# Side-chain swaps in a minibinder against a DUF86 domain-containing protein

The target is a DUF86 domain-containing protein from unclassified Candidatus Micrarchaeota.

Target sequence: MKLDSPLFRLKHILERIEMIDLFMDCVSKKEFMENREKQEAVLRCFEIIGEAVNQLSKEFTKKHARVDWSNSVGLRIRAAHLYYSIDWNIVWDSYKNALPQFKQQIEKIIAEEENKT

Starting binder sequence: MTFREFFEKYSGDPRFRRYRLIFKVVLVAVERNGDERLEEAFVDRSEAIIEAPDDEEAERRYRELQDELEEIGFFRVFSDEEAAEIFREARRL

Predicted complex (target, then binder):
Amino acid sequence: MKLDSPLFRLKHILERIEMIDLFMDCVSKKEFMENREKQEAVLRCFEIIGEAVNQLSKEFTKKHARVDWSNSVGLRIRAAHLYYSIDWNIVWDSYKNALPQFKQQIEKIIAEEENKT
Amino acid sequence: MTFREFFEKYSGDPRFRRYRLIFKVVLVAVERNGDERLEEAFVDRSEAIIEAPDDEEAERRYRELQDELEEIGFFRVFSDEEAAEIFREARRL
């Protein structure tokens, strides 16, 4: 598999989502808001996700236009951190309320792309 | 016992299935690291999760393992690329 292929990038995105899920499993909002180290680790995962989404070709994102790539959770957090102080409530809400749907969308696209072979 | 022996011994246990992702990640991480004392500690912690008297205690012990894995292994020792490789390998187990 080519390192720069869209499928390879999607699998890396999924790996980062699963890292977030593992280290946030059974973690309450209170615990997240009180743990700077976990906050920064989760933020880093979101930023890596956003960079990977940003590197997807226009052809690929157009092919899968049902996903709102430009407003995906990773890109939103990456942009917010670049220009603003991070609001950890936004990171928590992204994990809790946006990431699960994004994960399902990524899994579906990976399955579709692998079925074409 | 090695972590691979733990992993194989308990693979059919319902509680092992609940927490199988962390056990897969620990297995790959300890085999990449090679520190026998760290591996033994993770075996002891992981067996304690399986052997917990109820699900609430199992979850508490799981949270201890989760915190130790995070502190020792993931964001301090392994590069972002190595961490991704460990998760990729763990998915294939």
């Amino acid at each position: 598999m080519k390192l720069d292929s869209p499928l390879f990038r999607l699998k890396h995105i999924l790996e980062r989502i699963e890292m977030i899920d593992l280290f946030m499993d059974c973690v309450s909002k209170k615990e997240f808001m009180e743990n700077r180290e976990k906050q920064e680790a989760v933020l880093r995962c979101f930023e890596i996700i956003g960079e990977a989404v940003n590197q997807l070709s226009k052809e690929f994102t157009k092919k899968h236009a049902r996903v709102d790539w430009s407003n995906s959770v990773g890109l939103r957090i990456r942009a917010a951190h670049l220009y603003y102080s991070i609001d950890w409530n936004i990171v928590w809400d992204s994990y809790k309320n946006a990431l699960p749907q994004f994960k399902q969308q990524i899994e579906k696209i990976i399955a579709e792309e692998e079925n074409k072979t | 016992m090695t972590f691979r022996e733990f992993f194989e011994k308990y693979s059919g246990d319902p509680r092992f299935r609940r927490y199988r992702l962390i056990f897969k990640v620990v297995l790959v991480a300890v085999e990449r690291n090679g520190d026998e004392r760290l591996e033994e500690a993770f075996v002891d912690r992981s067996e304690a999760i399986i052997e917990a008297p109820d699900d609430e205690e199992a979850e508490r012990r799981y949270r201890e393992l989760q915190d130790e894995l995070e502190e020792i292994g993931f964001f301090r020792v392994f590069s972002d690329e190595e961490a991704a490789e460990i998760f990729r390998e763990a998915r294939r187990l």

Every structure described here is computed, and every gain, loss or tie in binding is an estimate rather than a measurement.

## Candidate 1: E70S

The E70S variant, built from the starting binder, is predicted to bind far more weakly. In the binder's fourth helix, E70 lies against target F23 and forms a salt bridge with target K38. With serine there, no reliable binding pose emerges. Serine is short and uncharged, so it probably replaces neither interaction. The starting binder remains the parent sequence.

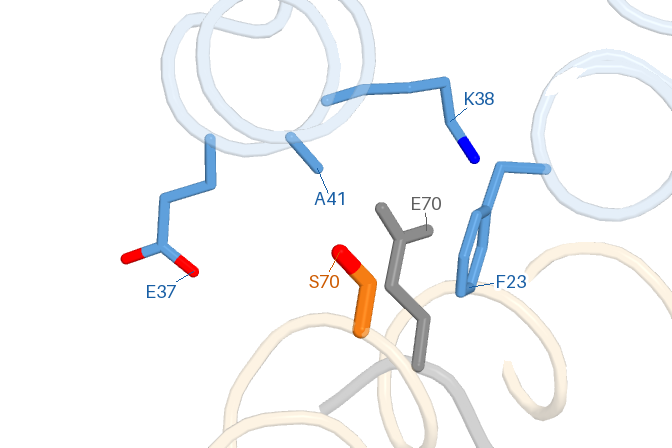
E70S beside target F23, E37, K38 and A41, with the old side chain in gray, the new one in orange and target residues in blue. Each close-up shows one of several predicted models, with close polar atoms joined by dashes; the discussion ignores those that don't recur across predictions.

## Candidate 2: E59K

Next comes E59K, predicted to bind more tightly than the parent sequence. Position 59, also in helix 4, rests on target C26 as either glutamate or lysine. The new contact appears elsewhere, as a salt bridge between binder D67 and target K38. The charge reversal may suit a target region that includes acidic D25 and E31, but the local contacts do not explain the gain. E59K joins the parent sequence.

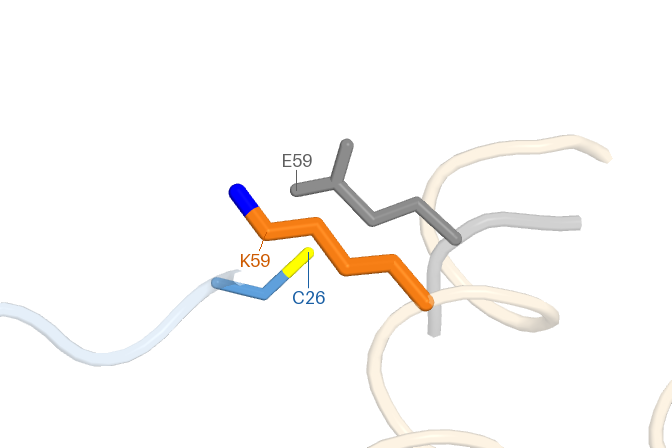
E59K next to target C26.

## Candidate 3: Y62T

The swap under evaluation is Y62T, and the result is a far looser binder by prediction. Binder Y62, in helix 4, hydrogen-bonds to target D25 and lies against both D25 and C26. The variant cannot be placed on the target with confidence. Threonine keeps a hydroxyl but holds it close to the backbone, probably without the reach or surface of tyrosine. The swap is dropped.

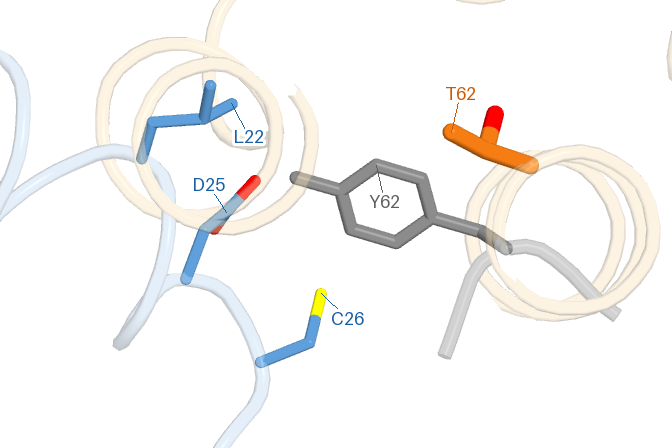
Y62T overlaid on the parent pose, near target L22, D25 and C26.

## Candidate 4: V25A + Y62M

Modelling V25A + Y62M suggests much poorer binding. Binder V25, in helix 2, touches target L22 in the starting design, and alanine offers that leucine less nonpolar surface. Methionine at binder position 62 is long but cannot donate a hydrogen bond to target D25. No dependable pose is found, and either swap could be responsible. Neither is kept.

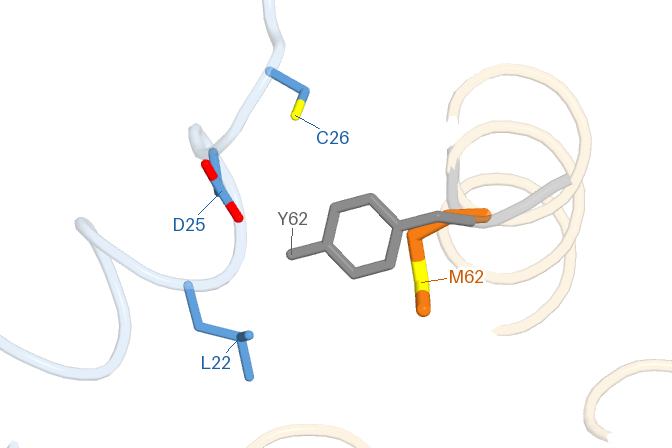
Y62M, from the double swap, overlaid on the parent pose near target L22, D25 and C26.

## Candidate 5: Y62D

Built from the parent sequence, Y62D is predicted to be the weaker binder by a wide margin, with no convincing pose. Aspartate removes the ring that covers target D25 and C26, and it brings a negative charge toward the already acidic D25. Lost packing and repulsion could both contribute. Tyrosine stays.

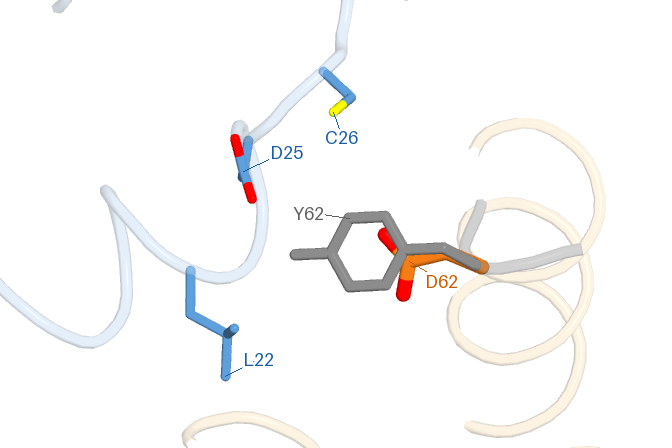
Y62D overlaid on the parent pose, near target L22, D25 and C26.

## Candidate 6: E81Q

Next comes E81Q, probably far looser than the parent sequence according to the prediction. Binder E81, in helix 5, only grazes target R16, and glutamine makes no lasting target contact. The binder shifts as a whole: its Q66 and L69 leave target F23, and its F75 leaves target C45. A negative charge near R16 may help orient the binder, although so faint a contact hardly explains so large an effect. The swap is discarded.

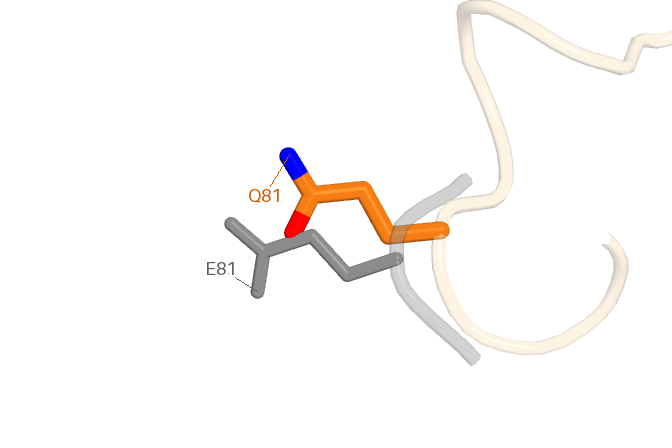
E81Q with the old binder overlaid on the new pose, where no target residue is near enough to be drawn.

## Candidate 7: F74Y

With F74Y under evaluation, the resulting binder is predicted to be far looser. Binder F74, in helix 4, sits against target M19 and F23, both nonpolar. Tyrosine adds only a hydroxyl, yet the model no longer settles on a pose. That group may be too bulky here, or may be buried without a hydrogen-bond partner. The parent sequence keeps F74.

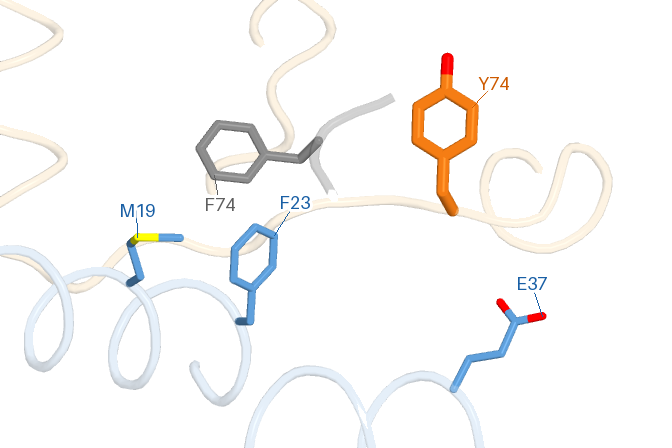
F74Y overlaid on the parent pose, near target M19, F23 and E37.

## Candidate 8: E70K

Modelling E70K suggests poorer binding. Binder E70 lies against target F23 and K38 and pairs with the charge of K38. Lysine still reaches F23, but the salt bridge gives way to neighbouring positive charges. Binder L69 also loses target F23, and binder F75 loses target C45. The predicted setback is milder than with serine, perhaps because lysine's carbon chain preserves some packing. The swap is not kept.

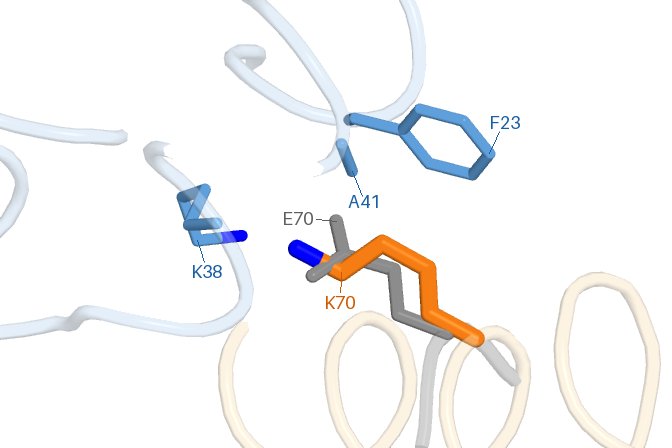
E70K beside target F23, K38 and A41.

## Candidate 9: E71Y

Made from the parent sequence, E71Y is predicted to be much the weaker binder. Binder E71, in helix 4, touches target E37, which puts like charges side by side. Tyrosine removes that mismatch, but no trustworthy pose results. The ring may be too large for the site, though the contacts do not establish this. Glutamate stays.

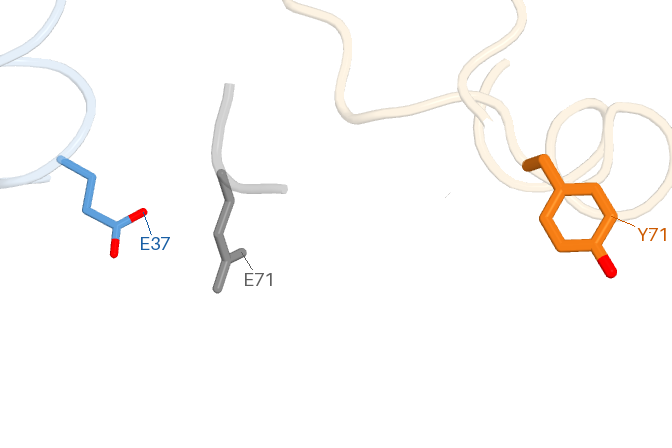
E71Y overlaid on the parent pose, next to target E37.

## Candidate 10: D80A

Next comes D80A, expected to bind far more loosely than the parent sequence. In helix 5, binder D80 forms salt bridges with target R16 and R44, makes a backbone hydrogen bond to R16 and touches target I48. The alanine variant has no reliable pose. A carboxylate suits this arginine-rich spot, and a methyl group probably cannot compensate for its loss. D80 is retained.

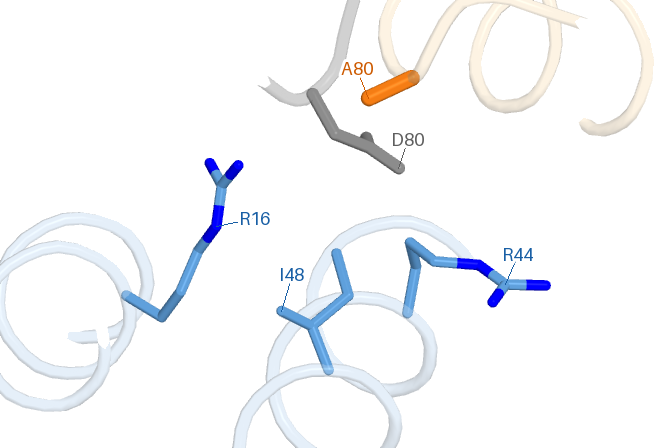
D80A with target R16, R44 and I48.

## Candidate 11: I22V + E70Y

The pair under evaluation is I22V + E70Y, and the predicted result is a far looser binder. Binder I22, in helix 2, presses against target L22, and valine shortens it by a carbon. Tyrosine at binder position 70 gives up the salt bridge to target K38 and brings a large, rigid ring toward target F23. The pose becomes uncertain, and the effects cannot be separated. Both swaps are dropped.

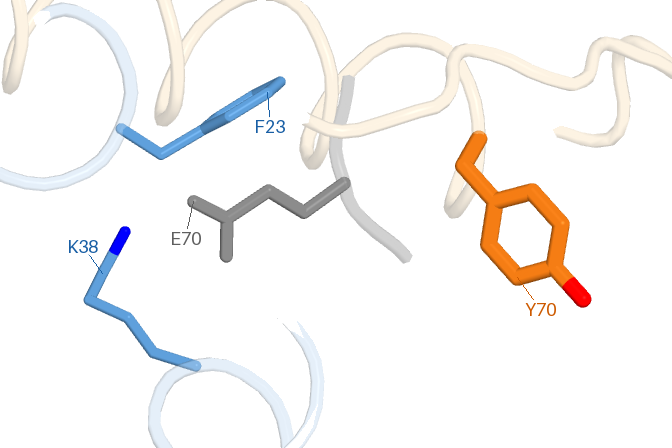
E70Y, from the double swap, overlaid on the parent pose near target F23 and K38.

## Candidate 12: E81K + R91K

Modelling E81K + R91K suggests much poorer binding, with no dependable pose. Both positions are in binder helix 5. The first swap places a positive charge near target R16, where E81 makes only glancing contact. The second keeps the charge that R91 uses in its salt bridge with target E18, but changes its reach and hydrogen-bond geometry. Candidate 6 makes position 81 a plausible cause without clearing R91K. Neither is kept.

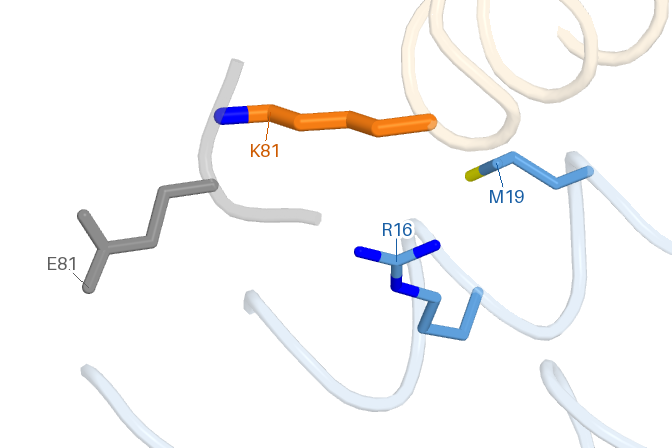
E81K, from the double swap, overlaid on the parent pose near target R16 and M19.

## Candidate 13: L69F + F75Y

Built from the parent sequence, L69F + F75Y is predicted to bind far more weakly. In helix 4, binder L69 touches target F23, while binder F75 nestles among target M19, F23, A41 and C45. Both swaps add bulk, and tyrosine also brings a polar group to a nonpolar patch. Crowding at either site could explain why no convincing pose appears. The parent sequence is unchanged.

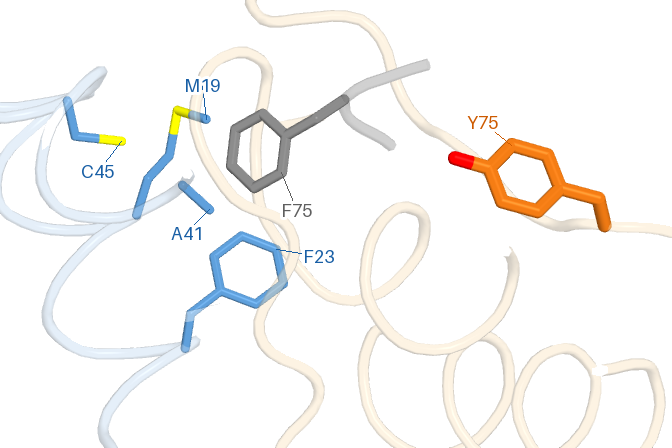
F75Y, from the double swap, overlaid on the parent pose near target M19, F23, A41 and C45.

## Candidate 14: F75V

Next comes F75V, predicted to be far looser than the parent sequence. Valine is nonpolar, but probably too short to span target M19, F23, A41 and C45 as the phenylalanine ring does. The variant cannot be placed with confidence, which suggests that size and shape matter here as well as hydrophobicity. F75 stays.

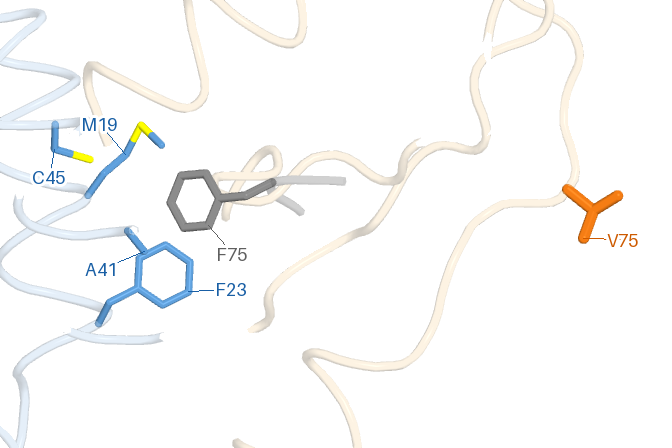
F75V overlaid on the parent pose, near target M19, F23, A41 and C45.

## Candidate 15: E70I + A83V

The pair under evaluation is E70I + A83V, and the predicted result is a far tighter binder. Isoleucine at binder position 70 gives up the salt bridge to target K38, but keeps touching F23 and K38 and extends its packing to target E37 and A41. In helix 5, binder A83 only brushes target R16 and M19, whereas valine sits firmly against M19.

Elsewhere, binder R63 gains packing against target E31, and binder D67 gains a hydrogen bond to target N35. Binder L69 loses target F23 and binder F75 loses target C45, so those contacts appear dispensable in this setting. Better nonpolar fit plausibly outweighs the lost salt bridge, especially as D67 also pairs with K38. Neither swap is tested alone, so the credit belongs to the pair, and both join the parent sequence.

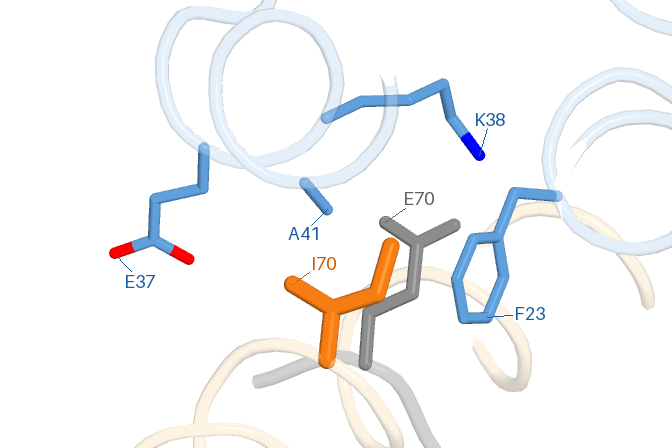
E70I, from the double swap, beside target F23, E37, K38 and A41.

## Candidate 16: I22T

Modelling I22T suggests much poorer binding than the new parent sequence. Threonine branches as isoleucine does, but it is smaller and offers a hydroxyl where binder I22 meets the nonpolar target L22. No reliable pose remains. Together with candidate 11, this hints that the position needs isoleucine's full nonpolar bulk. The swap is dropped.

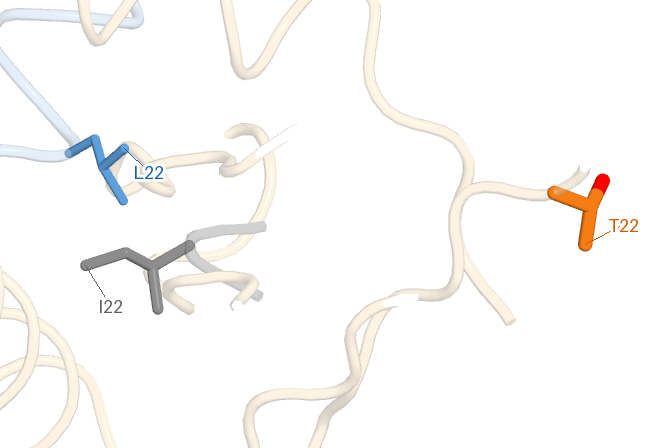
I22T overlaid on the parent pose, next to target L22.

## Candidate 17: E71S

Built from the parent sequence, E71S is predicted to bind about as well. Serine ends the like-charge encounter between binder E71 and target E37, but also gives up most of the contact with that residue. The two effects may cancel, or both may be small. Compared with the earlier E71Y, this suggests that shrinking the side chain is easier than enlarging it. The parent sequence keeps E71.

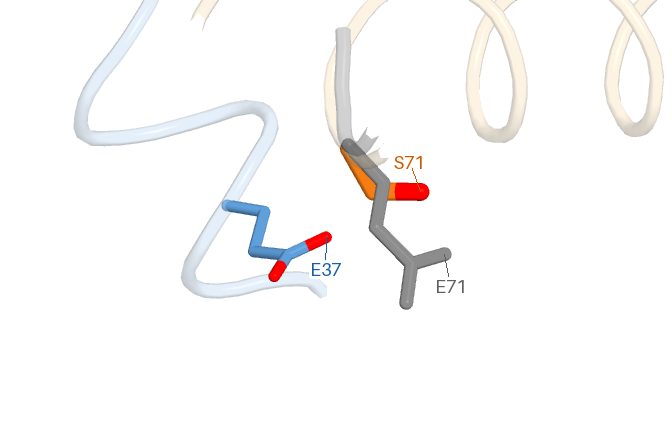
E71S next to target E37.

## Candidate 18: Y62H

Next comes Y62H, probably looser than the parent sequence by prediction. Histidine still lies against target D25, but loses the hydrogen bond to it and the contact with target C26. Binder Q66 gains a hydrogen bond to the backbone of target F23, and binder F87 gains contact with target E18, apparently without making up the difference. Unlike the other replacements at position 62, histidine preserves a pose, perhaps because its ring partly stands in for tyrosine's. It is not kept.

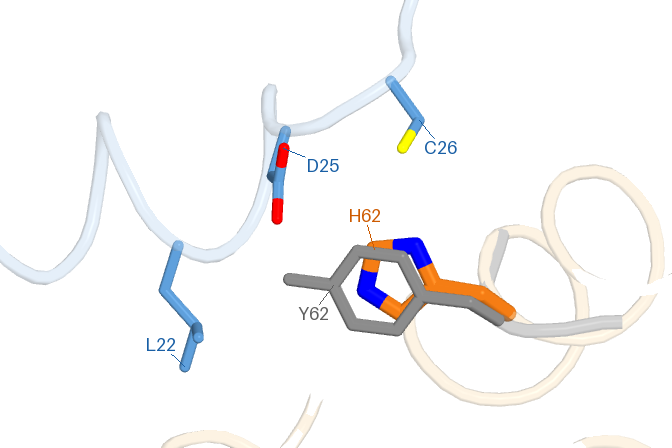
Y62H near target L22, D25 and C26.

## Candidate 19: F75P + A84S

The pair under evaluation is F75P + A84S, and the predicted result is a far looser binder with no trustworthy pose. Binder F75 now rests on target A41, and proline removes its aromatic ring and may distort helix 4. Binder A84, in helix 5, only skims target E15 and R16, and serine adds a hydroxyl there. Proline is the likelier cause given F75V, but the swaps are not separated. Both are dropped.

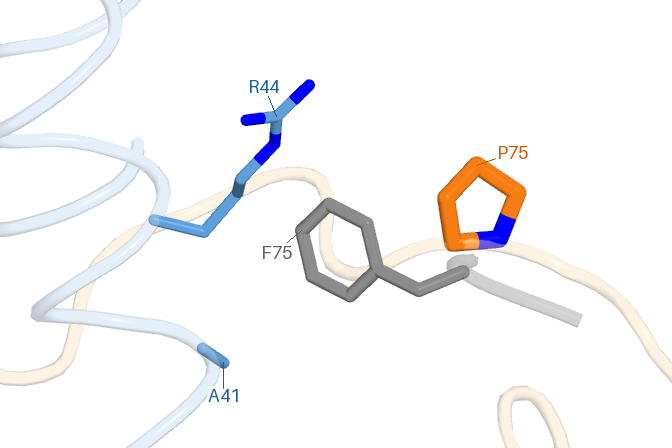
F75P, from the double swap, overlaid on the parent pose near target A41 and R44.

## The resulting design

The best design is candidate 15, which carries E59K + E70I + A83V. It is predicted to bind far better than the starting binder, and its interface is modelled with confidence.

Final binder sequence: MTFREFFEKYSGDPRFRRYRLIFKVVLVAVERNGDERLEEAFVDRSEAIIEAPDDEEAKRRYRELQDELIEIGFFRVFSDEEVAEIFREARRL

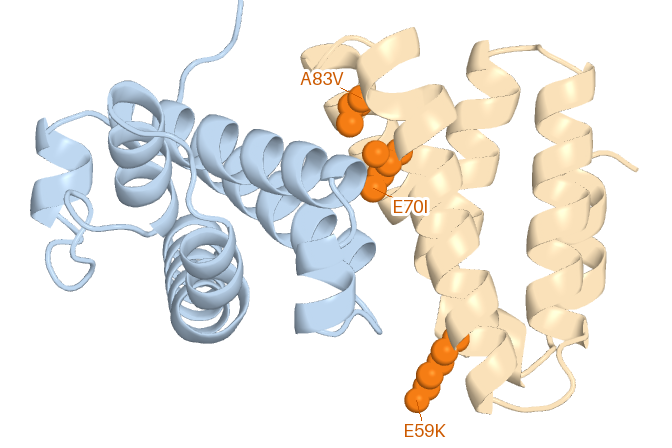
The whole final complex, with the target in pale blue, the binder in pale orange and the side chains that differ from the start as orange spheres.

## What this target wants from a binder

The predictions favor close nonpolar packing over target M19, L22, F23 and A41. Binder L21, I22 and F87 cover L22, I70 and F74 meet F23, I70 and F75 meet A41, and V83 and F87 rest on M19. Isoleucine at 70 and valine at 83 are favored as a pair, while positions 22, 74 and 75 do best with their original side chains among those tried.

Around this patch, the predictions favor matched polar groups. Binder Y62 supplies both a ring and a hydrogen bond at target D25 and C26, and binder D80 supplies a carboxylate for target R44. Lysine is preferred to glutamate at binder position 59, and glutamate to glutamine at 81, for reasons the contacts leave unclear. The final model also pairs binder R18, R63, R88 and R91 with target D25, E31, E15 and E18 respectively, and binder Q66 and D67 with target K38, although none of these residues is tested alone.

The predictions disfavor shortening or adding polarity to the nonpolar anchors, replacing Y62, removing the negative charge at binder position 80 or 81, and facing target K38 with another lysine. Binder position 71 tolerates serine but, in the earlier parent sequence, not tyrosine. Trading away a salt bridge is favored only in a design that gains well-fitted packing in return.